Fitting a nanobody to a lasso peptide biosynthesis B2 protein

This site on the lasso peptide biosynthesis B2 protein from Brevundimonas posed a problem of mixed chemistry. Leucines and phenylalanines lay among charged side chains and exposed backbone, so a binder had to cover greasy surface without stranding polar groups.

The target sequence, possibly a single domain, was: MEDLLRLAAEELLHPTSAPDDRIPPPALPSARLPAPPPIRPTLRDVATFAVIWIDAVRRRPTLLELSHRYARRAGRRSDPEALAARVEVFRQLLPLAPWTGACLLQAELLLRFVNAAGLDADWVFGVRTFPFLAHCWLQNGDQCVSEAPETLTVYRPILVI

The starting nanobody was: QVQLVESGGGSVQAGGSLRLSCAASGVIDDIFAMGWFRQAPGKQREFVAAIIILAGSTYYADSVKGRFTITRDNAKNTMYLQMDSLKPEDTAVYYCNAMTFTRFYGQEDYWGQGTQVTVSS

The predicted pose of the binder on its target:
């Protein structure tokens, strides 16, 4: 019984085509960012996060609108140490928000927060089987940005925006 | 909220063809993927085919590869399943599925009513 459901879901993960005009999705990231330095948010960081959060919760974009807003052409690489520091500040600020939604919102908030510091990351969507679930995350080449590599091992990347 | 309306089921002889349709309405711009599942009597529901809306990529169960083709008409917000070289083993109720992906609620699934496909020997 479970074997048939597993087989059906695993077949979903074997693509038969990719769009000609899209960047292929990257490989699943397996590395970590460097350990961040001991760092605390500044008042500027708090203000930046607040503006990003307020704007994000006021807007109600559809998935399609998000894909157009954040469409990019290249897998740019950011300096891993700078990115790690910025991500650590975000990690400390996120629990202070009243509501942070699901992975799509949290990825958007993080992407905007690192963009405010002149950094970037790829926004990747993937799927898993048993149960069938979609998920999204940020990565910097082979490095996980938004979460640990262990949490992503069950997913297969299918789209980068 | 997404609503799905299926059509195109019926009976054919083995080797024949059918085309299933699934029209989507409501907040369709939240749809991440659409697909088809089927359930034969006494068996569990199984995956048949899917299309990832933003990527355009398609996926098929091994049992239907080369015989079935999933496509989407963006203008009509309608997904199709072209079923060729049908076999008696393809007999089932076919269900349309849409998966939405939103910032606040994540993944939600929507299902059509099902349409019967019967393939005679």
């Amino acid at each position: 019984m479970e074997d048939l459901l597993r087989l059906a879901a695993e077949e979903l993960l074997h693509p038969t085509s990719a769009p000609d005009d899209r960047i292929p999705p990257p490989a699943l990231p397996s590395a970590r960012l460097p350990a961040p330095p001991p760092i605390r948010p500044t008042l500027r960081d708090v203000a930046t996060f607040a503006v990003i959060w307020i704007d994000a919760v006021r807007r109600r974009p559809t998935l399609l609108e998000l894909s157009h807003r954040y469409a990019r052409r290249a897998g740019r690489r950011s300096d891993p140490e700078a990115l790690a520091a910025r991500v650590e500040v975000f990690r400390q600020l996120l629990p202070l928000a009243p509501w942070t939604g699901a992975c799509l919102l949290q990825a958007e908030l993080l992407l905007r927060f690192v963009n405010a510091a002149g950094l970037d990351a790829d926004w990747v969507f993937g799927v898993r089987t048993f149960p069938f679930l979609a998920h999204c995350w940020l990565q910097n080449g082979d490095q996980c940005v938004s979460e640990a590599p262990e949490t992503l091992t069950v997913y297969r990347p299918i789209l980068v925006i | 909220q997404v609503q799905l309306v299926e059509s195109g089921g019926g009976s054919v002889q083995a080797g024949g063809s059918l085309r299933l349709s699934c029209a989507a309405s409501g907040v369709i711009d939240d749809i991440f993927a659409m697909g088809w599942f089927r359930q034969a009597p006494g068996k569990q529901r199984e995956f048949v085919a899917a299309i990832i809306i933003l990527a355009g990529s398609t996926y098929y169960a091994d049992s239907v590869k080369g015989r079935f083709t999933i496509t989407r008409d963006n203008a009509k917000n309608t997904m199709y399943l072209q079923m060729d070289s049908l076999k008696p083993e393809d007999t089932a109720v076919y269900y349309c599925n849409a998966m939405t992906f939103t910032r606040f609620y994540g993944q939600e699934d929507y299902w059509g009513q099902g349409t019967q496909v019967t393939v005679s020997s």

Numbering runs sequentially along each chain, not by an antibody scheme. Every structure was modelled, and every verdict on binding is a prediction drawn from scoring that model. Edited residues always belong to the binder, and the residues they touch to the target.

The first trial changed aspartate 29 to tyrosine and aspartate 30 to tryptophan in CDR1, the first binding loop. Both had touched Thr62 and hydrogen-bonded to the target's backbone, Asp29 at Leu63 and Leu64, Asp30 at Leu63. The predicted effect was strongly negative. The binder shifted and lost those bonds, with Tyr29 lying against Leu5, Ala8 and Thr62. The rings probably fitted poorly where the loop had approached so closely.

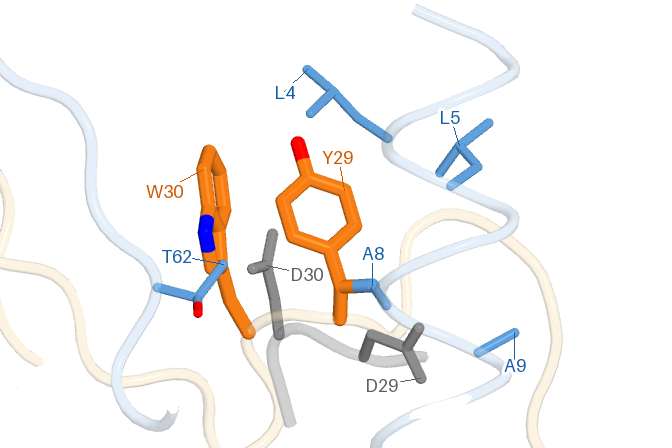
Aspartate 29 to tyrosine and aspartate 30 to tryptophan near target Leu5, Ala8 and Thr62, with the old binder laid onto the new pose, old side chains gray, new ones orange and target residues blue. In every panel, a dashed line is a polar contact in that particular model; the description keeps to bonds found in a majority of the models.

The second trial combined valine 27 to isoleucine, tyrosine 59 to glycine, threonine 102 to proline and phenylalanine 104 to serine. Val27 and Thr102 had only grazed the target, while Tyr59 had covered Leu12 through Pro15, and Phe104 had rested on Arg60, Trp99 and Leu105. This was a poorer predicted binder. Pro102 gained contacts and Ser104 hydrogen-bonded to Arg60, but these perhaps could not repay the loss of both rings.

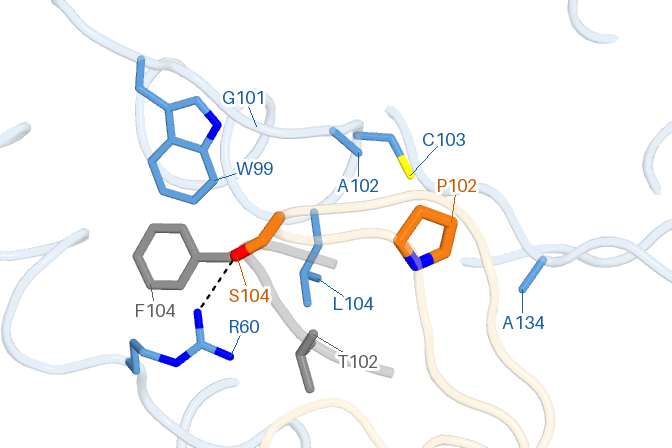
Phenylalanine 104 to serine and threonine 102 to proline, with target Arg60, Trp99, Cys103 and Leu104.

Next came threonine 58 to serine and tyrosine 59 to tryptophan in CDR2. Thr58 had hydrogen-bonded to Thr16 and Ser17, beside Tyr59's patch. The pair was predicted to be harmless but no help, and was not kept. Ser58 let go, and Trp59 lay on Val127, Arg156 and Ile158, suggesting that the old contacts were replaceable.

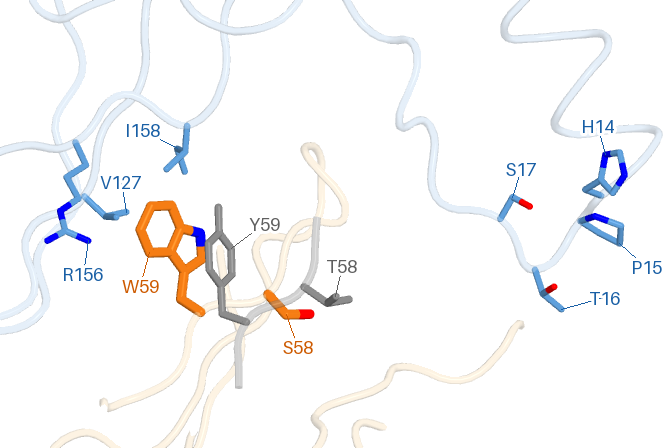
Tyrosine 59 to tryptophan and threonine 58 to serine, with target Pro15, Thr16, Val127 and Ile158.

The fourth trial paired aspartate 29 to tyrosine with serine 57 to asparagine. Asp29 had held the backbone at Leu63 and Leu64, whereas Ser57 had merely brushed Ser17 and Pro19. The edits were predicted to impair binding. Tyr29 kept only Thr62, and the binder's unedited Asp30 lost its hydrogen bond, so bulk at 29 may have dislodged the loop.

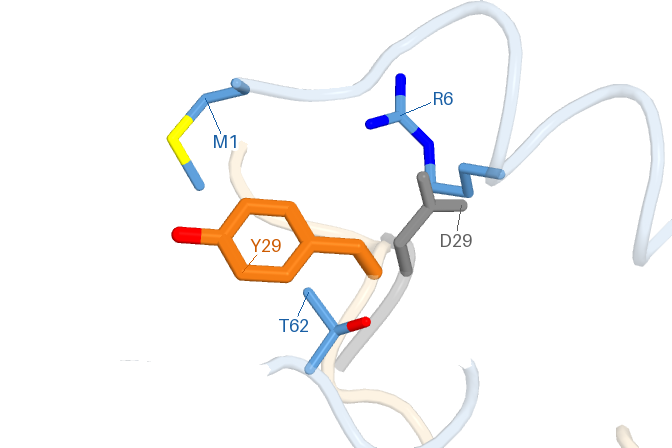
Aspartate 29 to tyrosine near target Met1, Arg6 and Thr62, with the old binder laid onto the new pose.

Serine 57 to asparagine returned in the fifth trial, with phenylalanine 101 to histidine in CDR3. Phe101 had nestled among Cys103, Phe125, Ala134, His135 and Cys136. The variant was far inferior by the score, and no reliable complex emerged. A polar ring plausibly suited this largely nonpolar pocket badly, though that edit was not tested alone.

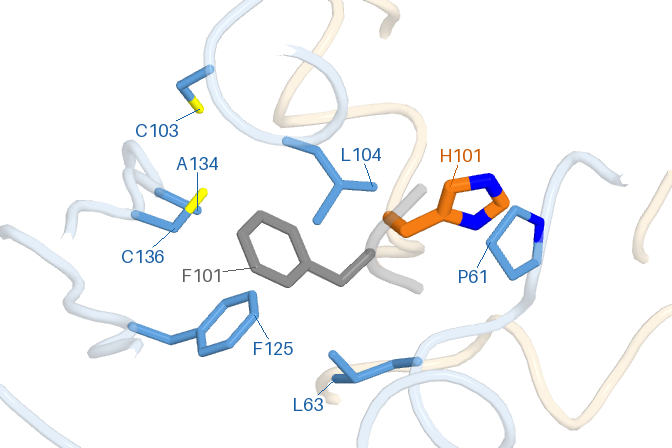
Phenylalanine 101 to histidine, with target Cys103, Phe125, Ala134 and Cys136.

The sixth trial changed aspartate 29 to isoleucine, again at the backbone contact, and methionine 99 to leucine, where the methionine had leaned on Phe132. The predicted effect was sharply negative. The binder moved, Ile29 retained only Thr62, and Leu99 scarcely reached the target. Either branched side chain could have upset the fit.

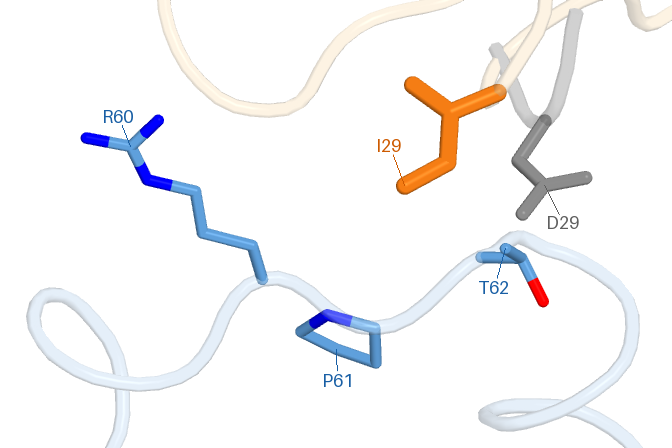
Aspartate 29 to isoleucine near target Arg60, Pro61 and Thr62, with the old binder laid onto the new pose.

The seventh trial made valine 27 to glycine and alanine 50 to glycine, at residues that had lightly touched Thr62 and Leu12, respectively. Together they were predicted to be harmful. Neither glycine made a lasting contact. So small a loss explained little, although glycine may have loosened the binder's backbone.

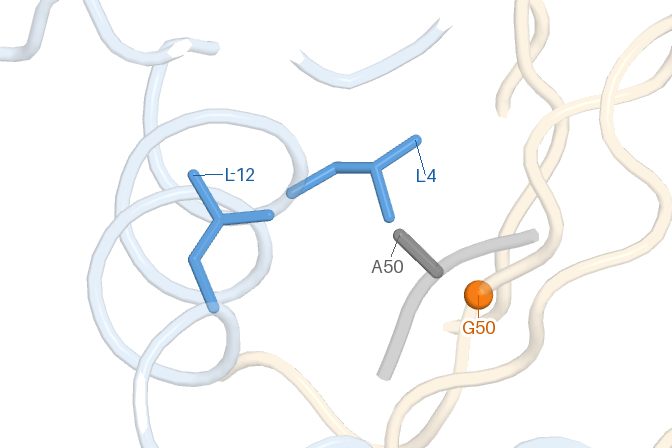
Alanine 50 to glycine, with target Leu4 and Leu12.

The eighth trial joined aspartate 29 to phenylalanine with tyrosine 105 to leucine. Asp29 had bonded to the target's backbone, and Tyr105 had just skimmed Ala102. The result was inferior by the score. Leu105 remained peripheral, while Phe29, in a shifted pose, reached Ala8, Leu12 and Thr62 without the backbone bonds. New greasy contacts apparently did not compensate.

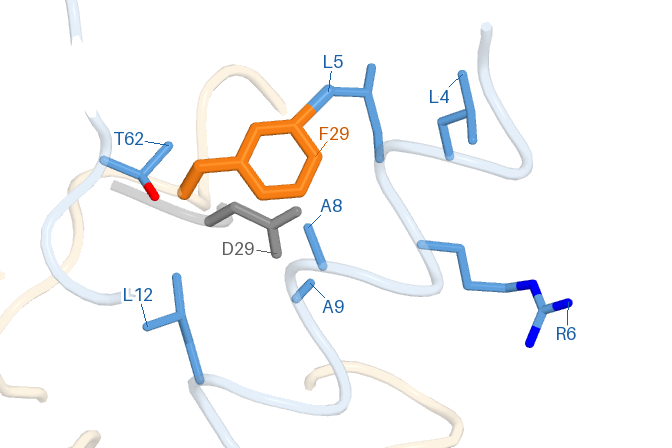
Aspartate 29 to phenylalanine near target Ala8, Leu12 and Thr62, with the old binder laid onto the new pose.

In the ninth trial the edits were isoleucine 52 to arginine, serine 57 to proline, tyrosine 59 to methionine and phenylalanine 101 to arginine. Ile52 had touched Ile158, Ser57 had been marginal, Tyr59 had covered the Leu12 stretch, and Phe101 had filled the Phe125 pocket. The set was predicted to impair binding severely. No dependable pose was found, possibly because the arginines brought charge to nonpolar surfaces.

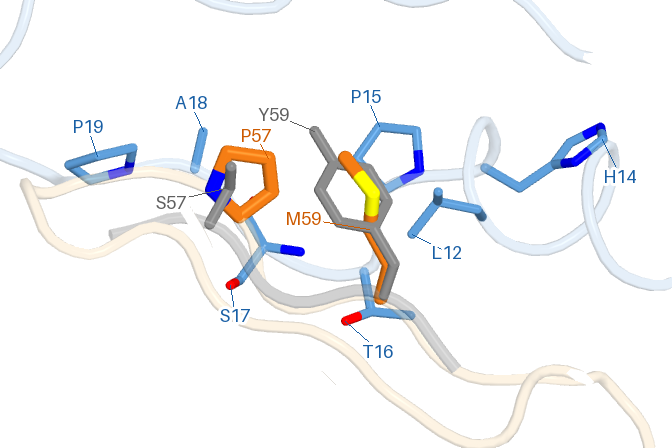
Tyrosine 59 to methionine and serine 57 to proline near target Leu12, Pro15 and Ser17, with the variant laid onto the earlier design's pose.

The tenth trial combined phenylalanine 32 to methionine, leucine 54 to lysine, tyrosine 59 to tryptophan and phenylalanine 104 to tyrosine. Phe32 had met Leu63, Phe125, Ala134 and Ile158, and Leu54 had lain on Leu63, Ser67 and Leu159. Tyr59 and Phe104 had covered the Leu12 and Trp99 patches. This was a much poorer predicted binder, without a trustworthy pose. Trp59 had been tolerated earlier, and a lysine among leucines was one plausible cause.

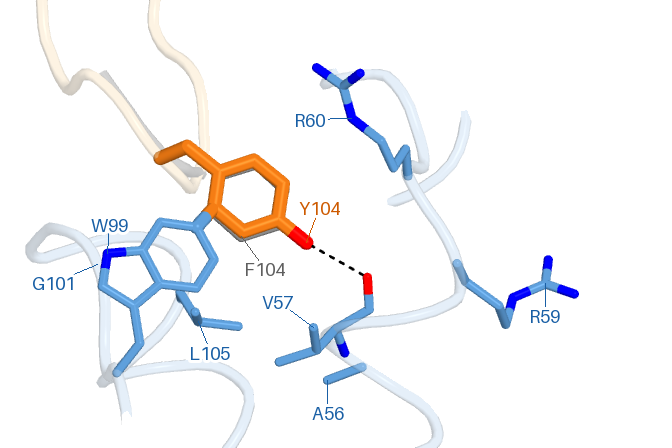
Phenylalanine 104 to tyrosine, with target Arg60, Trp99 and Leu105.

The eleventh trial changed alanine 33 to methionine and arginine 103 to tyrosine. Ala33 had made no stable contact. Arg103 had reached past Pro61, Leu66, Leu104 and Leu105 to form a salt bridge with Glu108, but sat near the like-charged Arg59. The predicted effect was positive, and this became the best design so far. Met33 reached Phe132, while Tyr103 lined the same pocket, also packed against Ala56 and Arg60, and hydrogen-bonded to Glu108. Fuller packing and relief of repulsion could both have contributed.

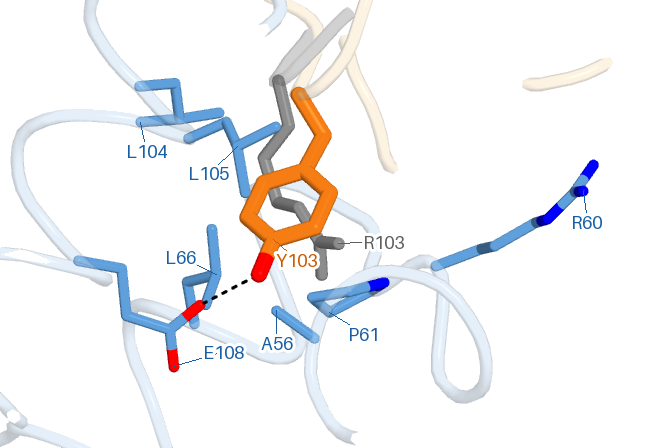
Arginine 103 to tyrosine, with target Pro61, Leu66, Leu104, Leu105 and Glu108.

On that background, the twelfth trial made phenylalanine 32 to leucine, phenylalanine 101 to methionine, threonine 102 to aspartate and phenylalanine 104 to leucine. Phe32 and Phe101 had shared Phe125 and Ala134, Thr102 had hardly touched anything, and Phe104 had covered Val57, Arg60, Trp99 and Leu105. The edits were predicted to improve binding, and all were carried forward. Leu32 and Met101 stayed on Phe125, Asp102 formed a salt bridge with Arg60, and the binder's Leu104 made a backbone hydrogen bond with the target's Ala102. The likely gain was polar pairing with the nonpolar core preserved, though no edit was isolated.

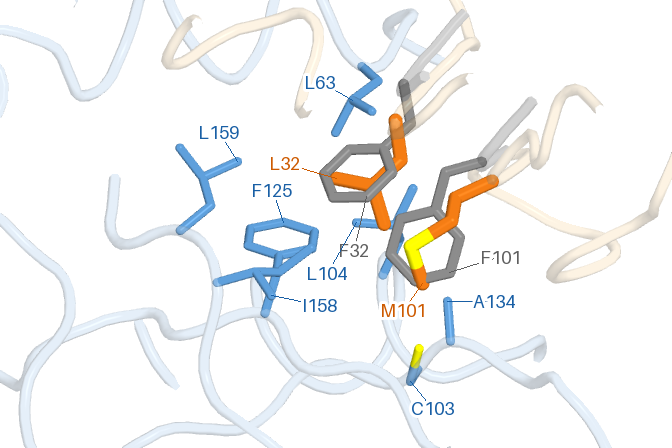
Phenylalanine 101 to methionine and phenylalanine 32 to leucine, with target Leu63, Phe125, Ala134 and Ile158.

The thirteenth trial changed tyrosine 103 to phenylalanine and tyrosine 105 to aspartate. Tyr103 had filled its pocket and bonded to Glu108, and Tyr105 had rested on Arg60. The predicted effect was neutral, so the best design so far stayed. Phe103 kept the packing without the bond to Glu108, and Asp105 made only glancing contact. The ring therefore seemed to matter more than its hydroxyl.

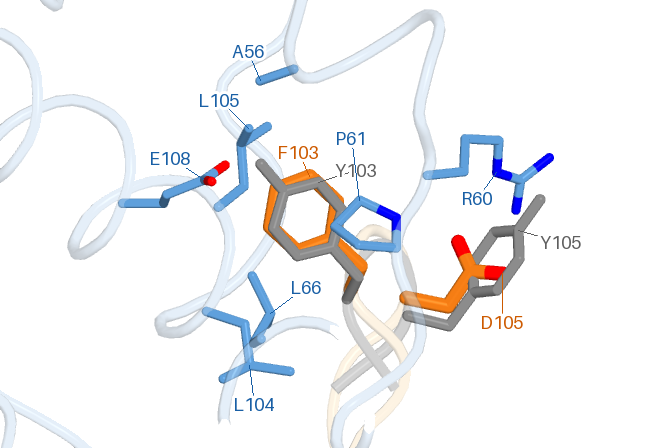
Tyrosine 103 to phenylalanine and tyrosine 105 to aspartate, with target Arg60, Leu66, Leu105 and Glu108.

The fourteenth trial combined aspartate 29 to serine, leucine 32 to phenylalanine, methionine 99 to phenylalanine and tyrosine 103 to alanine. The old residues had met, respectively, Thr62 and Leu64, the Phe125 patch, Phe132 through Ala134, and the Leu66 pocket. The combination was predicted to be harmful. The pose shifted, and although the first three positions kept much of their contact, Ala103 packed only against Leu104 and Leu105. The emptied pocket was the likeliest cause.

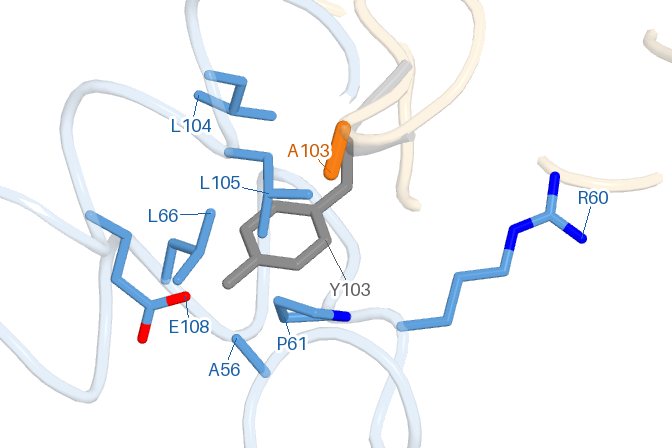
Tyrosine 103 to alanine, with target Ala56, Pro61, Leu66 and Glu108.

The fifteenth trial paired leucine 32 to isoleucine with tyrosine 103 to valine. Leu32 had touched Leu63, Phe125 and Ile158, and Tyr103 had spanned its pocket to Glu108. The variant was a poorer predicted binder. Ile32 kept the same partners, but Val103 fell short of Ala56, Arg60, Leu66 and Glu108, suggesting that greasiness without reach was insufficient.

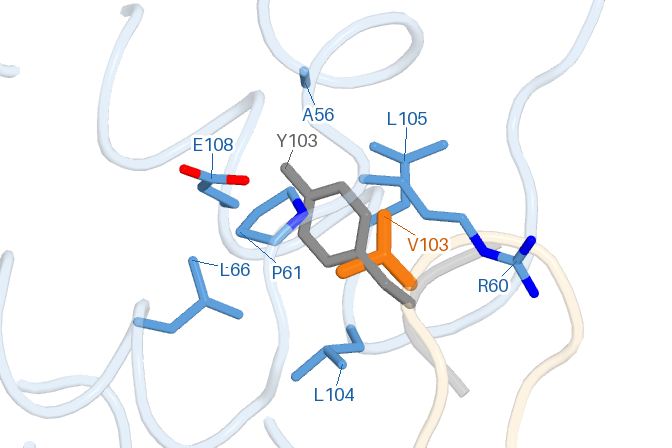
Tyrosine 103 to valine, with target Ala56, Pro61, Leu66 and Glu108.

The sixteenth trial made aspartate 30 to glutamine, aspartate 102 to valine, leucine 104 to threonine and tyrosine 105 to aspartate. Asp30 had bonded to Leu63's backbone, and the others had all engaged Arg60. The predicted effect was negative. Gln30 kept its bond, but Val102 could form no salt bridge, and Thr104 lacked the backbone bond to Ala102. Since that bond had also vanished in the neutral thirteenth trial, which shared Asp105, the missing salt bridge was the stronger suspect.

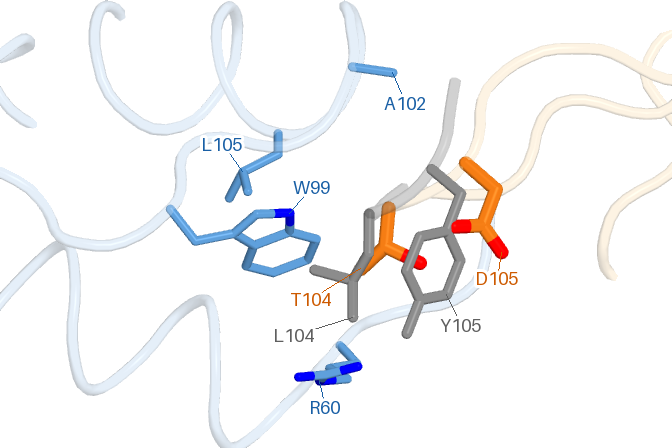
Leucine 104 to threonine and tyrosine 105 to aspartate, with target Arg60, Trp99, Ala102 and Leu105.

The best design overall came from the twelfth trial, carrying Leu32, Met33, Met101, Asp102, Tyr103 and Leu104. It was a far better predicted binder than the start, with a confidently modelled interface.

Its sequence was: QVQLVESGGGSVQAGGSLRLSCAASGVIDDILMMGWFRQAPGKQREFVAAIIILAGSTYYADSVKGRFTITRDNAKNTMYLQMDSLKPEDTAVYYCNAMTMDYLYGQEDYWGQGTQVTVSS

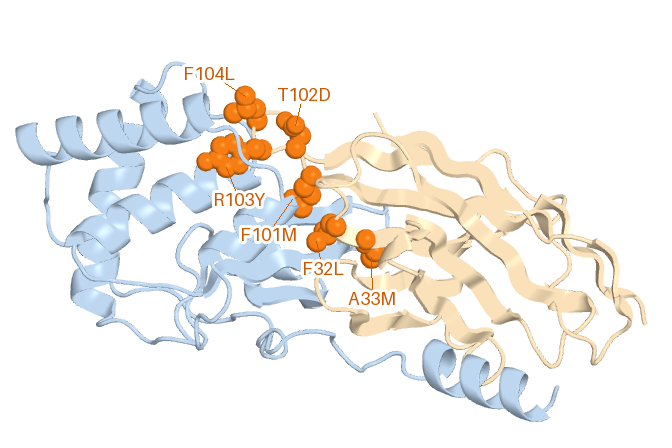
The whole final complex, with the target pale blue, the binder pale orange and side chains that differ from the start as orange spheres.

The predictions favored an aromatic ring at binder position 103, filling the pocket around the target's Pro61, Leu66, Leu104 and Leu105, and an acid at 102 facing Arg60. They favored nonpolar side chains at binder positions 32 and 101 against the target's Phe125, at 33 and 99 against Phe132, and at 52 and 54 against Ile158 and Leu159, along with the compact aspartate at 29 beside the backbone of Leu64. Because edits always came in groups, each preference remains an inference. The things to avoid were bulky side chains at 29, small ones at 103, and polar or charged groups in the greasy core, especially at 101.